How can a helical minibinder cover a surface where greasy side chains, charged groups and exposed backbone lie side by side? That is the problem posed by the strands and loops of this site on the TfoX N-terminal domain-containing protein from the Terrabacteria group.

Target sequence: MTPEQGALVDRLRALLADEPAVREVAMFGGRSFMVSEKIAVSALKSGSLLVRIDADRHDELVGRPGARQAEMGAGRTMGPGWIDVAATAIGDDAGLSAWVDAALEHNRAVTGTRG

Starting binder: DEDDEDNEEQDAEDAEEVERRFPGLSRRQDDWALLFFAELRRFRRRLRRRGRYTPAPVELHMLLLADLWNEMFGPVPPALIRKMRRIQ

Computed backbone of the complex, before any changes:
């Protein structure tokens, strides 16, 4: 992996260390963190973060610094609720943690609590 | 093959097949179907490079892709599943 991607993966592993039912899957050149078998976040080759959030909050969250509509290559939008956050916007742990928390909030709402 | 390089000839063949065999898909769905085919081929190549290919890990990867399709578009068409299985 690129150094930028590898560093983000290490930070995500630390943030998700206490989450039950987490596993990693390589796909589309990224490293996806599956929580309860749904994608929560992915570390992309560029060092940016792919985030799955509540589609009802998409317009709010996509307007934040460094955020943009997630795509897989030019013109292949992932639709509402998928956000790409530039590496420069998640350089500090507080910024990264806030995006991860938003992803986990959505993930828990759509998967429920695992027994 | 040791790289995950794009295969333009295979991509063109897939695009032609999608237009012919899946005419009910939207343009966005066509683009994502092609991306899924390429990803599944890339995953299969990685398995082959590491030693022994078997179908089971490729089938599981296909099921993850089908889940992603479902999140974006609703259930994956049966014909599309059959195409992906032929890639395995």
């Amino acid at each position: 992996m690129t150094p930028e991607q590898g560093a983000l993966v290490d930070r995500l592993r630390a943030l998700l260390a206490d989450e039950p039912a987490v596993r990693e899957v390589a796909m589309f050149g990224g490293r996806s963190f599956m929580v309860s078998e749904k994608i929560a976040v992915s570390a992309l080759k560029s060092g940016s973060l792919l985030v799955r959030i509540d589609a009802d909050r998409h317009d709010e969250l996509v307007g934040r610094p460094g955020a943009r509509q997630a795509e897989m290559g030019a013109g292949r939008t992932m639709g509402p609720g998928w956000i790409d956050v530039a590496a420069t916007a998640i350089g500090d742990d507080a910024g990264l943690s806030a995006w991860v928390d938003a992803a986990l909030e959505h993930n828990r709402a759509v998967t429920g609590t695992r027994g | 093959d040791e790289d995950d390089e794009d295969n333009e000839e295979q991509d063109a063949e897939d695009a032609e097949e999608v237009e012919r065999r899946f005419p009910g898909l939207s343009r966005r769905q066509d683009d994502w179907a092609l991306l899924f085919f390429a990803e599944l081929r890339r995953f299969r190549r990685r398995l082959r490079r590491r030693g022994r290919y078997t179908p089971a890990p490729v089938e599981l990867h296909m099921l993850l892709l089908a889940d992603l399709w479902n999140e974006m578009f609703g259930p994956v068409p049966p014909a599309l599943i059959r195409k992906m299985r032929r890639i395995q």

Each trial mutates the parent, the best design so far, and is compared with it. All structures and outcomes here are computed, and none comes from an experiment.

In binder helix 2, Glu39 lies against target Met27 and Phe28 and hydrogen-bonds to the Phe28 backbone. What does Glu39→Arg do?

Result: It is predicted to diminish binding sharply, and the variant cannot be placed reliably on the target. Arginine probably cannot replace the carboxylate as a hydrogen-bond acceptor, so Glu39 stays.

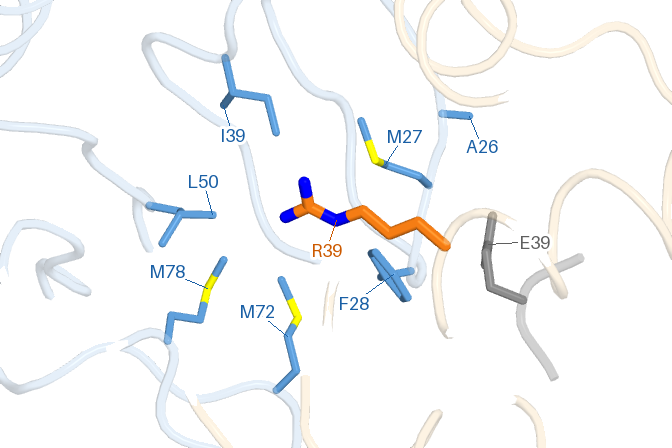
Glu39→Arg is laid onto the parent's pose near target Ala26, Met27 and Phe28, with the old side chain gray, the new one orange and target residues blue. These views use one predicted model apiece and draw its polar contacts as dashes; the description keeps to bonds found in a majority of the models.

Glu71, in binder helix 3, forms salt bridges with target Lys38 and Arg52. How does Glu71→Ser fare?

Result: The mutation is computed to be favorable and enters the parent. Ser71 touches and hydrogen-bonds to target Trp82, while binder Asp67 gains a salt bridge to target Arg52. A short polar group seems to suit this spot, with a neighboring acid taking over the charge pairing.

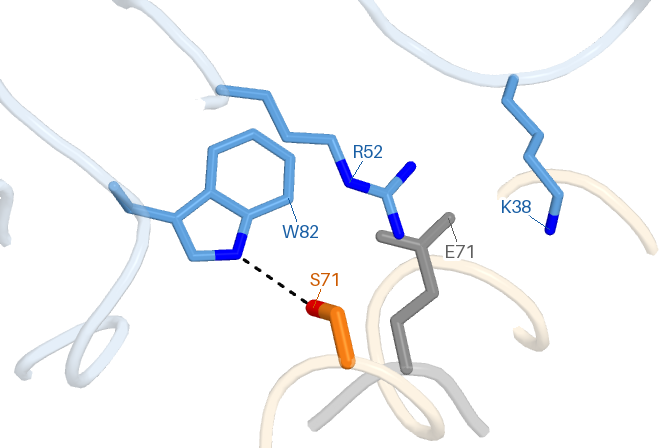
Glu71→Ser is shown with target Lys38, Arg52 and Trp82.

With binder Ser71 now hydrogen-bonded to target Trp82, what follows from Ser71→Met?

Result: The variant is predicted to bind far worse, with no dependable pose. Methionine lacks both serine's hydroxyl and glutamate's charge, so it may add bulk with no polar contact to compensate.

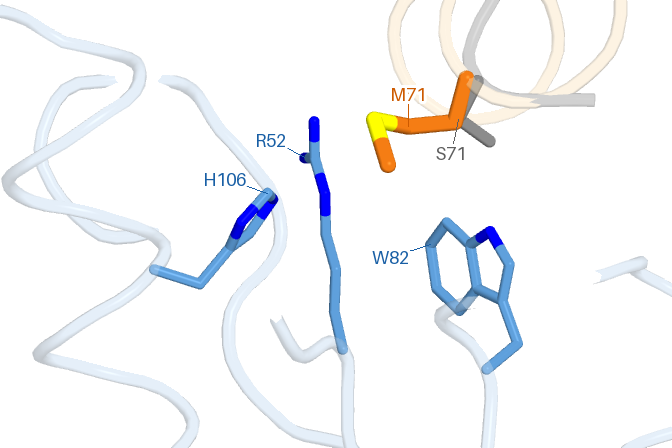
Ser71→Met is shown with target Arg52, Trp82 and His106.

Trp32, in binder helix 2, rests on target loop residues Met72, Arg76 and Met78 and hydrogen-bonds to the Thr77 backbone. What happens with Trp32→Gln?

Result: This is expected to hurt, and the parent stands. Gln32 only grazes target Met72 and Arg76. New contacts elsewhere, including a salt bridge from binder Asp31 to target Arg76, apparently cannot make up for the broad ring.

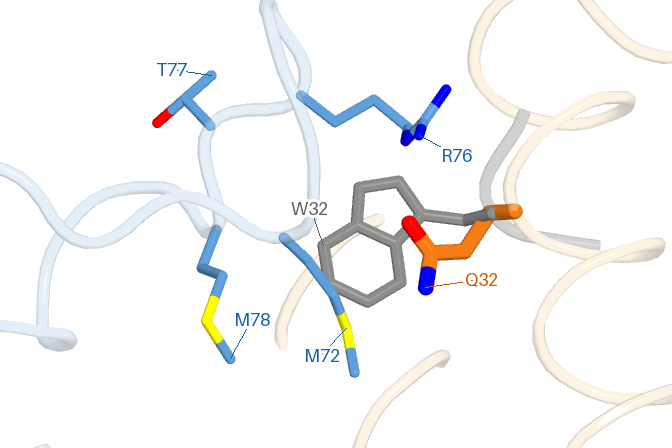
Trp32→Gln appears beside target Met72, Arg76, Thr77 and Met78.

Binder Asp30, also in helix 2, has no lasting target contact, while Trp32 lies on that loop. How does Asp30→Lys/Trp32→Phe compare?

Result: The pair is predicted to boost binding, and both mutations are carried forward. Phe32 meets target Met72, Arg76, Thr77 and Met78, while Lys30 finds no steady partner. This suggests that a ring can serve without tryptophan's hydrogen bond, though the gain cannot be assigned to either mutation alone.

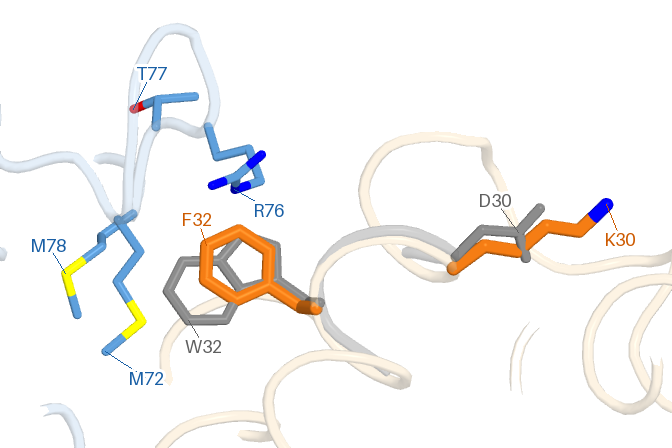
Asp30→Lys/Trp32→Phe is shown with target Met72, Arg76, Thr77 and Met78.

Leu64, in binder helix 3, contacts target Val25, Met34 and Glu37. What is the effect of Leu64→Met?

Result: Predicted binding is about the same, so leucine stays. Met64 touches target Val25, Met27, Met34 and Ile39, but helix 2 loses some contact with target Arg76 and Thr77. Gains and losses may cancel.

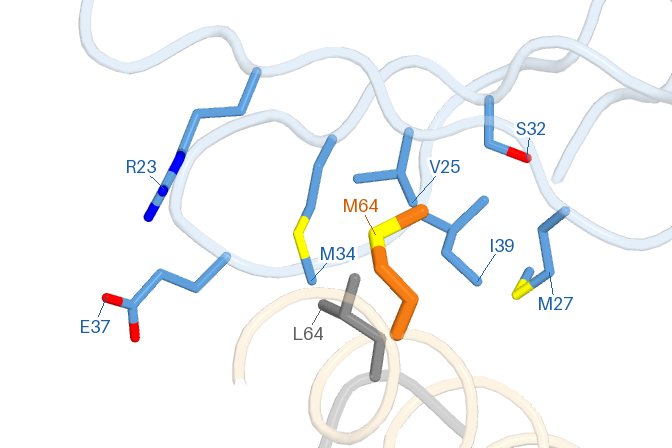
Leu64→Met appears among target Val25, Met27, Met34, Glu37 and Ile39.

Binder Phe32 covers the target loop around Arg76, and His61 in helix 3 touches target Met27. What comes of Phe32→Leu/His61→Tyr?

Result: The combination is computed to be unfavorable, and neither mutation is kept. Tyr61 contacts target Val25 and Met27 and hydrogen-bonds to the Ala26 backbone, whereas Leu32 scarcely reaches target Met72. Lost loop coverage is a plausible cause, as with Gln32, but the two mutations are not tested separately.

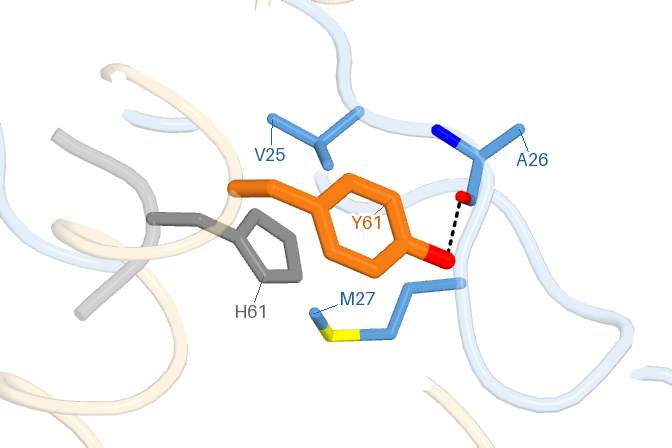
His61→Tyr is shown with target Val25, Ala26 and Met27.

Ala15, in binder helix 1, makes no persistent contact with the target. What does Ala15→Glu do?

Result: It is computed to be neutral and is not retained. Glu15 also lacks a target partner, so its charge probably has little bearing on the interface.

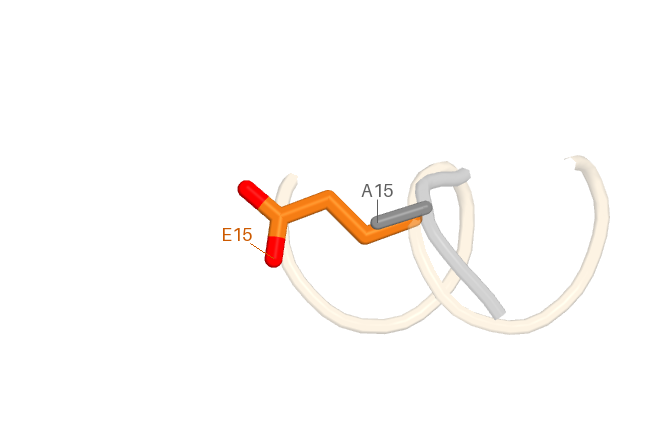
Ala15→Glu is shown with no target residue near enough to draw.

Binder Glu8, earlier in helix 1, likewise has no steady partner on the target. How does Glu8→Pro fare?

Result: Predicted binding hardly moves, and the parent remains. Pro8 gains no contact. Proline can disrupt a helix, but any disturbance here seems not to reach the interface.

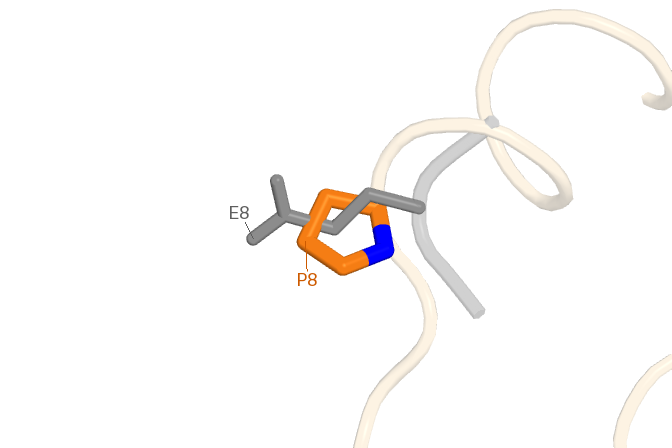
Glu8→Pro is shown with no target residue in drawing range.

Asp67, in binder helix 3, lies against target Lys38 and forms salt bridges with it and Arg52. What follows from Asp67→Tyr?

Result: This is expected to hurt greatly, and no trustworthy pose emerges. The likely reason is that a bulky neutral ring replaces the acid that pairs with two positive groups.

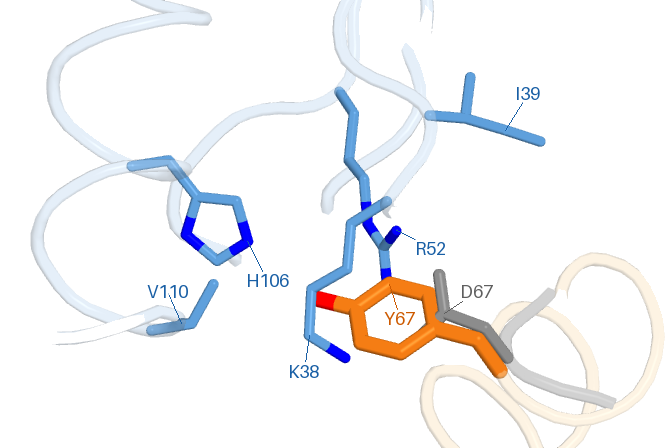
Asp67→Tyr is laid onto the parent's pose near target Lys38, Ile39 and Arg52.

Binder Leu64 still sits against target Val25, Met34 and Glu37. What happens with Leu64→Asn?

Result: The variant is predicted to bind about as well as the parent, which is kept. Asn64 hydrogen-bonds to target Arg23 and touches Met27 and Met34, suggesting that a large greasy side chain is not required here.

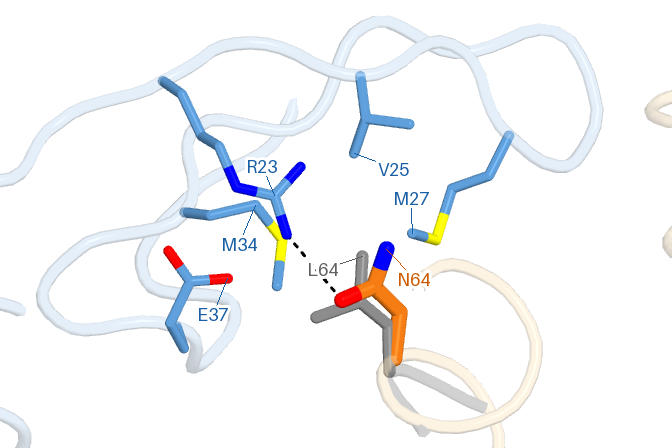
Leu64→Asn appears among target Arg23, Val25, Met27, Met34 and Glu37.

Asp31, in binder helix 2, leans on target Arg76. How does Asp31→Leu compare?

Result: Little change in binding is expected, and aspartate stays. Leu31 only brushes target Arg76. Binder Leu60 and Leu63 gain contacts while Arg46 and Leu65 lose some, perhaps an even exchange.

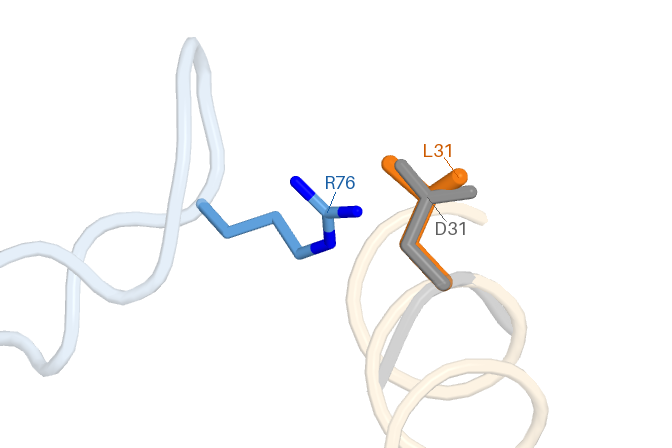
Asp31→Leu is shown beside target Arg76.

Binder Ser71 touches and hydrogen-bonds to target Trp82. What is the effect of Ser71→Arg?

Result: It is computed to be strongly unfavorable, leaving the binder's placement uncertain. A long cation may both crowd the site and repel target Lys38 and Arg52.

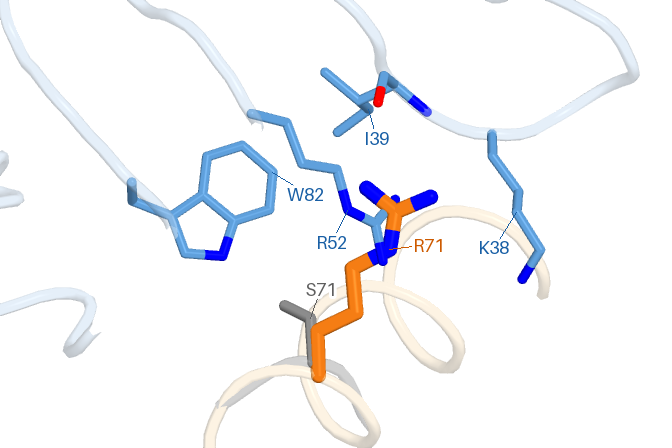
Ser71→Arg is laid onto the parent's pose near target Lys38, Ile39, Arg52 and Trp82.

Arg21, in binder helix 1, has no regular contact with the target. What comes of the charge reversal Arg21→Glu?

Result: Modelled binding is essentially unchanged, and the mutation is dropped. Glu21 does not engage the target either, which probably explains the indifference.

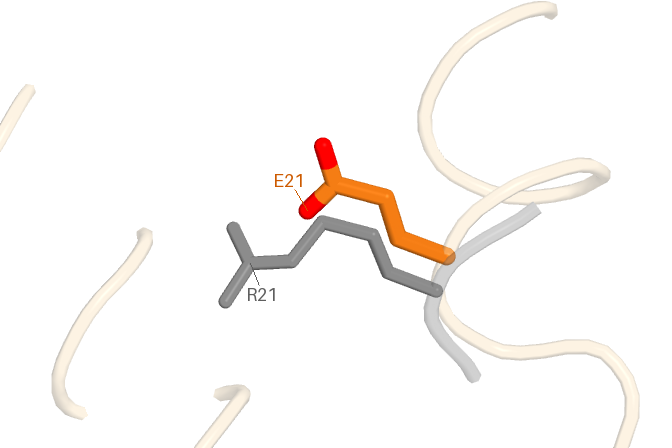
Arg21→Glu is shown with no target residue close enough to include.

In the parent, binder Ser71 keeps its hydrogen bond to target Trp82. What does Ser71→Lys do?

Result: Lysine is predicted to diminish binding severely, again without a reliable pose. Of the long side chains tried here, only glutamate is tolerated, perhaps because it alone can pair with target Lys38 and Arg52.

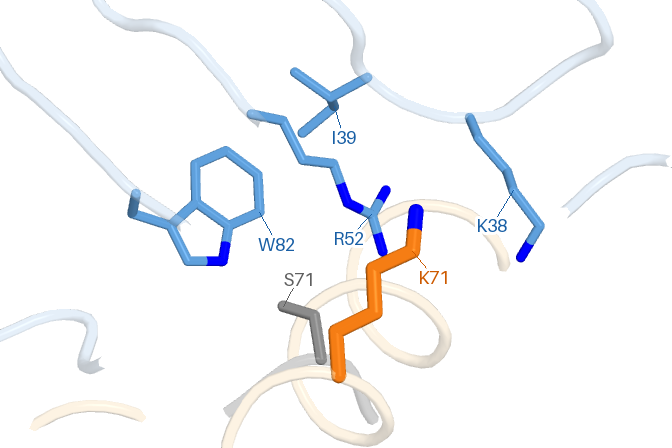
Ser71→Lys is laid onto the parent's pose beside target Lys38, Ile39, Arg52 and Trp82.

Arg46, in binder helix 2, hydrogen-bonds to the backbone of target Ala26. How does Arg46→Trp fare?

Result: The mutation is expected to make little difference and is not adopted. Trp46 holds no steady target contact, so the lost hydrogen bond seems to contribute little.

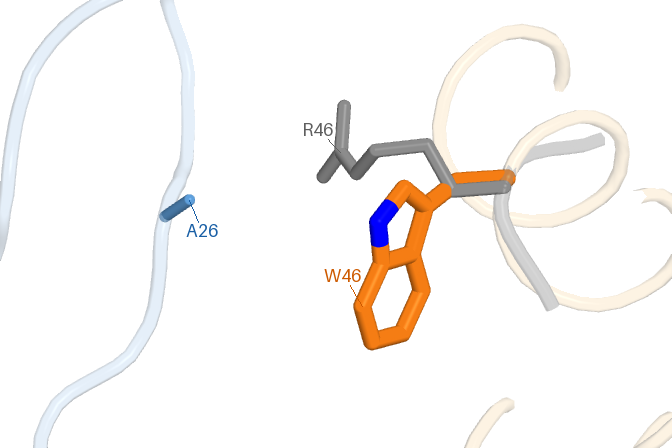
Arg46→Trp is shown with target Ala26.

Binder Leu64 meets target Val25, Met34 and Glu37. What follows from Leu64→Ala?

Result: The variant is predicted to bind better and becomes the parent. Ala64 touches target Met27 and Met34, binder Leu60 gains target Val25 and Met34, and binder His61 also reaches Val25. Binder Leu35 and Leu65 lose contact with target Met72 and Met27, respectively. Being smaller than leucine, methionine or asparagine, alanine may let helix 3 settle more snugly on the strands.

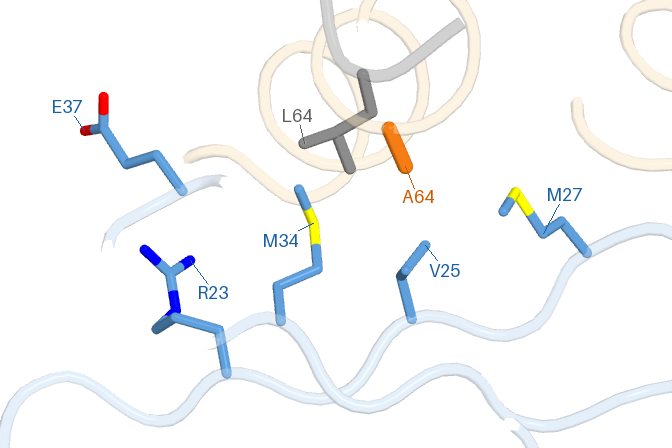
Leu64→Ala appears among target Arg23, Val25, Met27, Met34 and Glu37.

The best design overall carries Asp30→Lys/Trp32→Phe/Leu64→Ala/Glu71→Ser. It is predicted to bind far better than the start, with a confidently modelled interface.

Final binder: DEDDEDNEEQDAEDAEEVERRFPGLSRRQKDFALLFFAELRRFRRRLRRRGRYTPAPVELHMLALADLWNSMFGPVPPALIRKMRRIQ

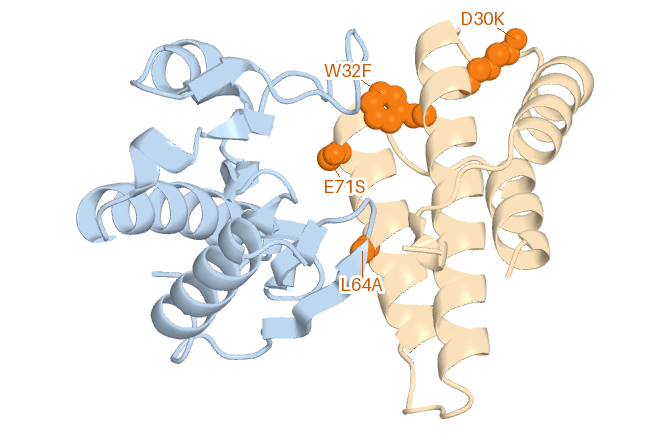
The final complex shows the target in pale blue, the binder in pale orange and the side chains that differ from the start as orange spheres.

The predictions favor a binder that meets this target with two helices. On helix 2, they favor an aromatic ring at position 32 against the target loop bearing Met72, Arg76 and Thr77, and glutamate at 39 to bond with the target's Phe28 backbone. On helix 3, they favor a small residue such as alanine at 64 over target Met27 and Met34, aspartate at 67 for target Lys38 and Arg52, and a short, polar serine at 71 beside target Trp82. Nonpolar contacts not varied here surround these positions, including binder Phe36 and Leu65 on target Phe28, binder Leu60 on the strands and binder Leu68 on target Trp82.

The predictions argue most strongly against arginine at binder position 39, tyrosine at 67, and methionine, arginine or lysine at 71, and they also disfavor giving up the ring at 32. They are largely indifferent to the mutations tried at 31, at 46 and in helix 1.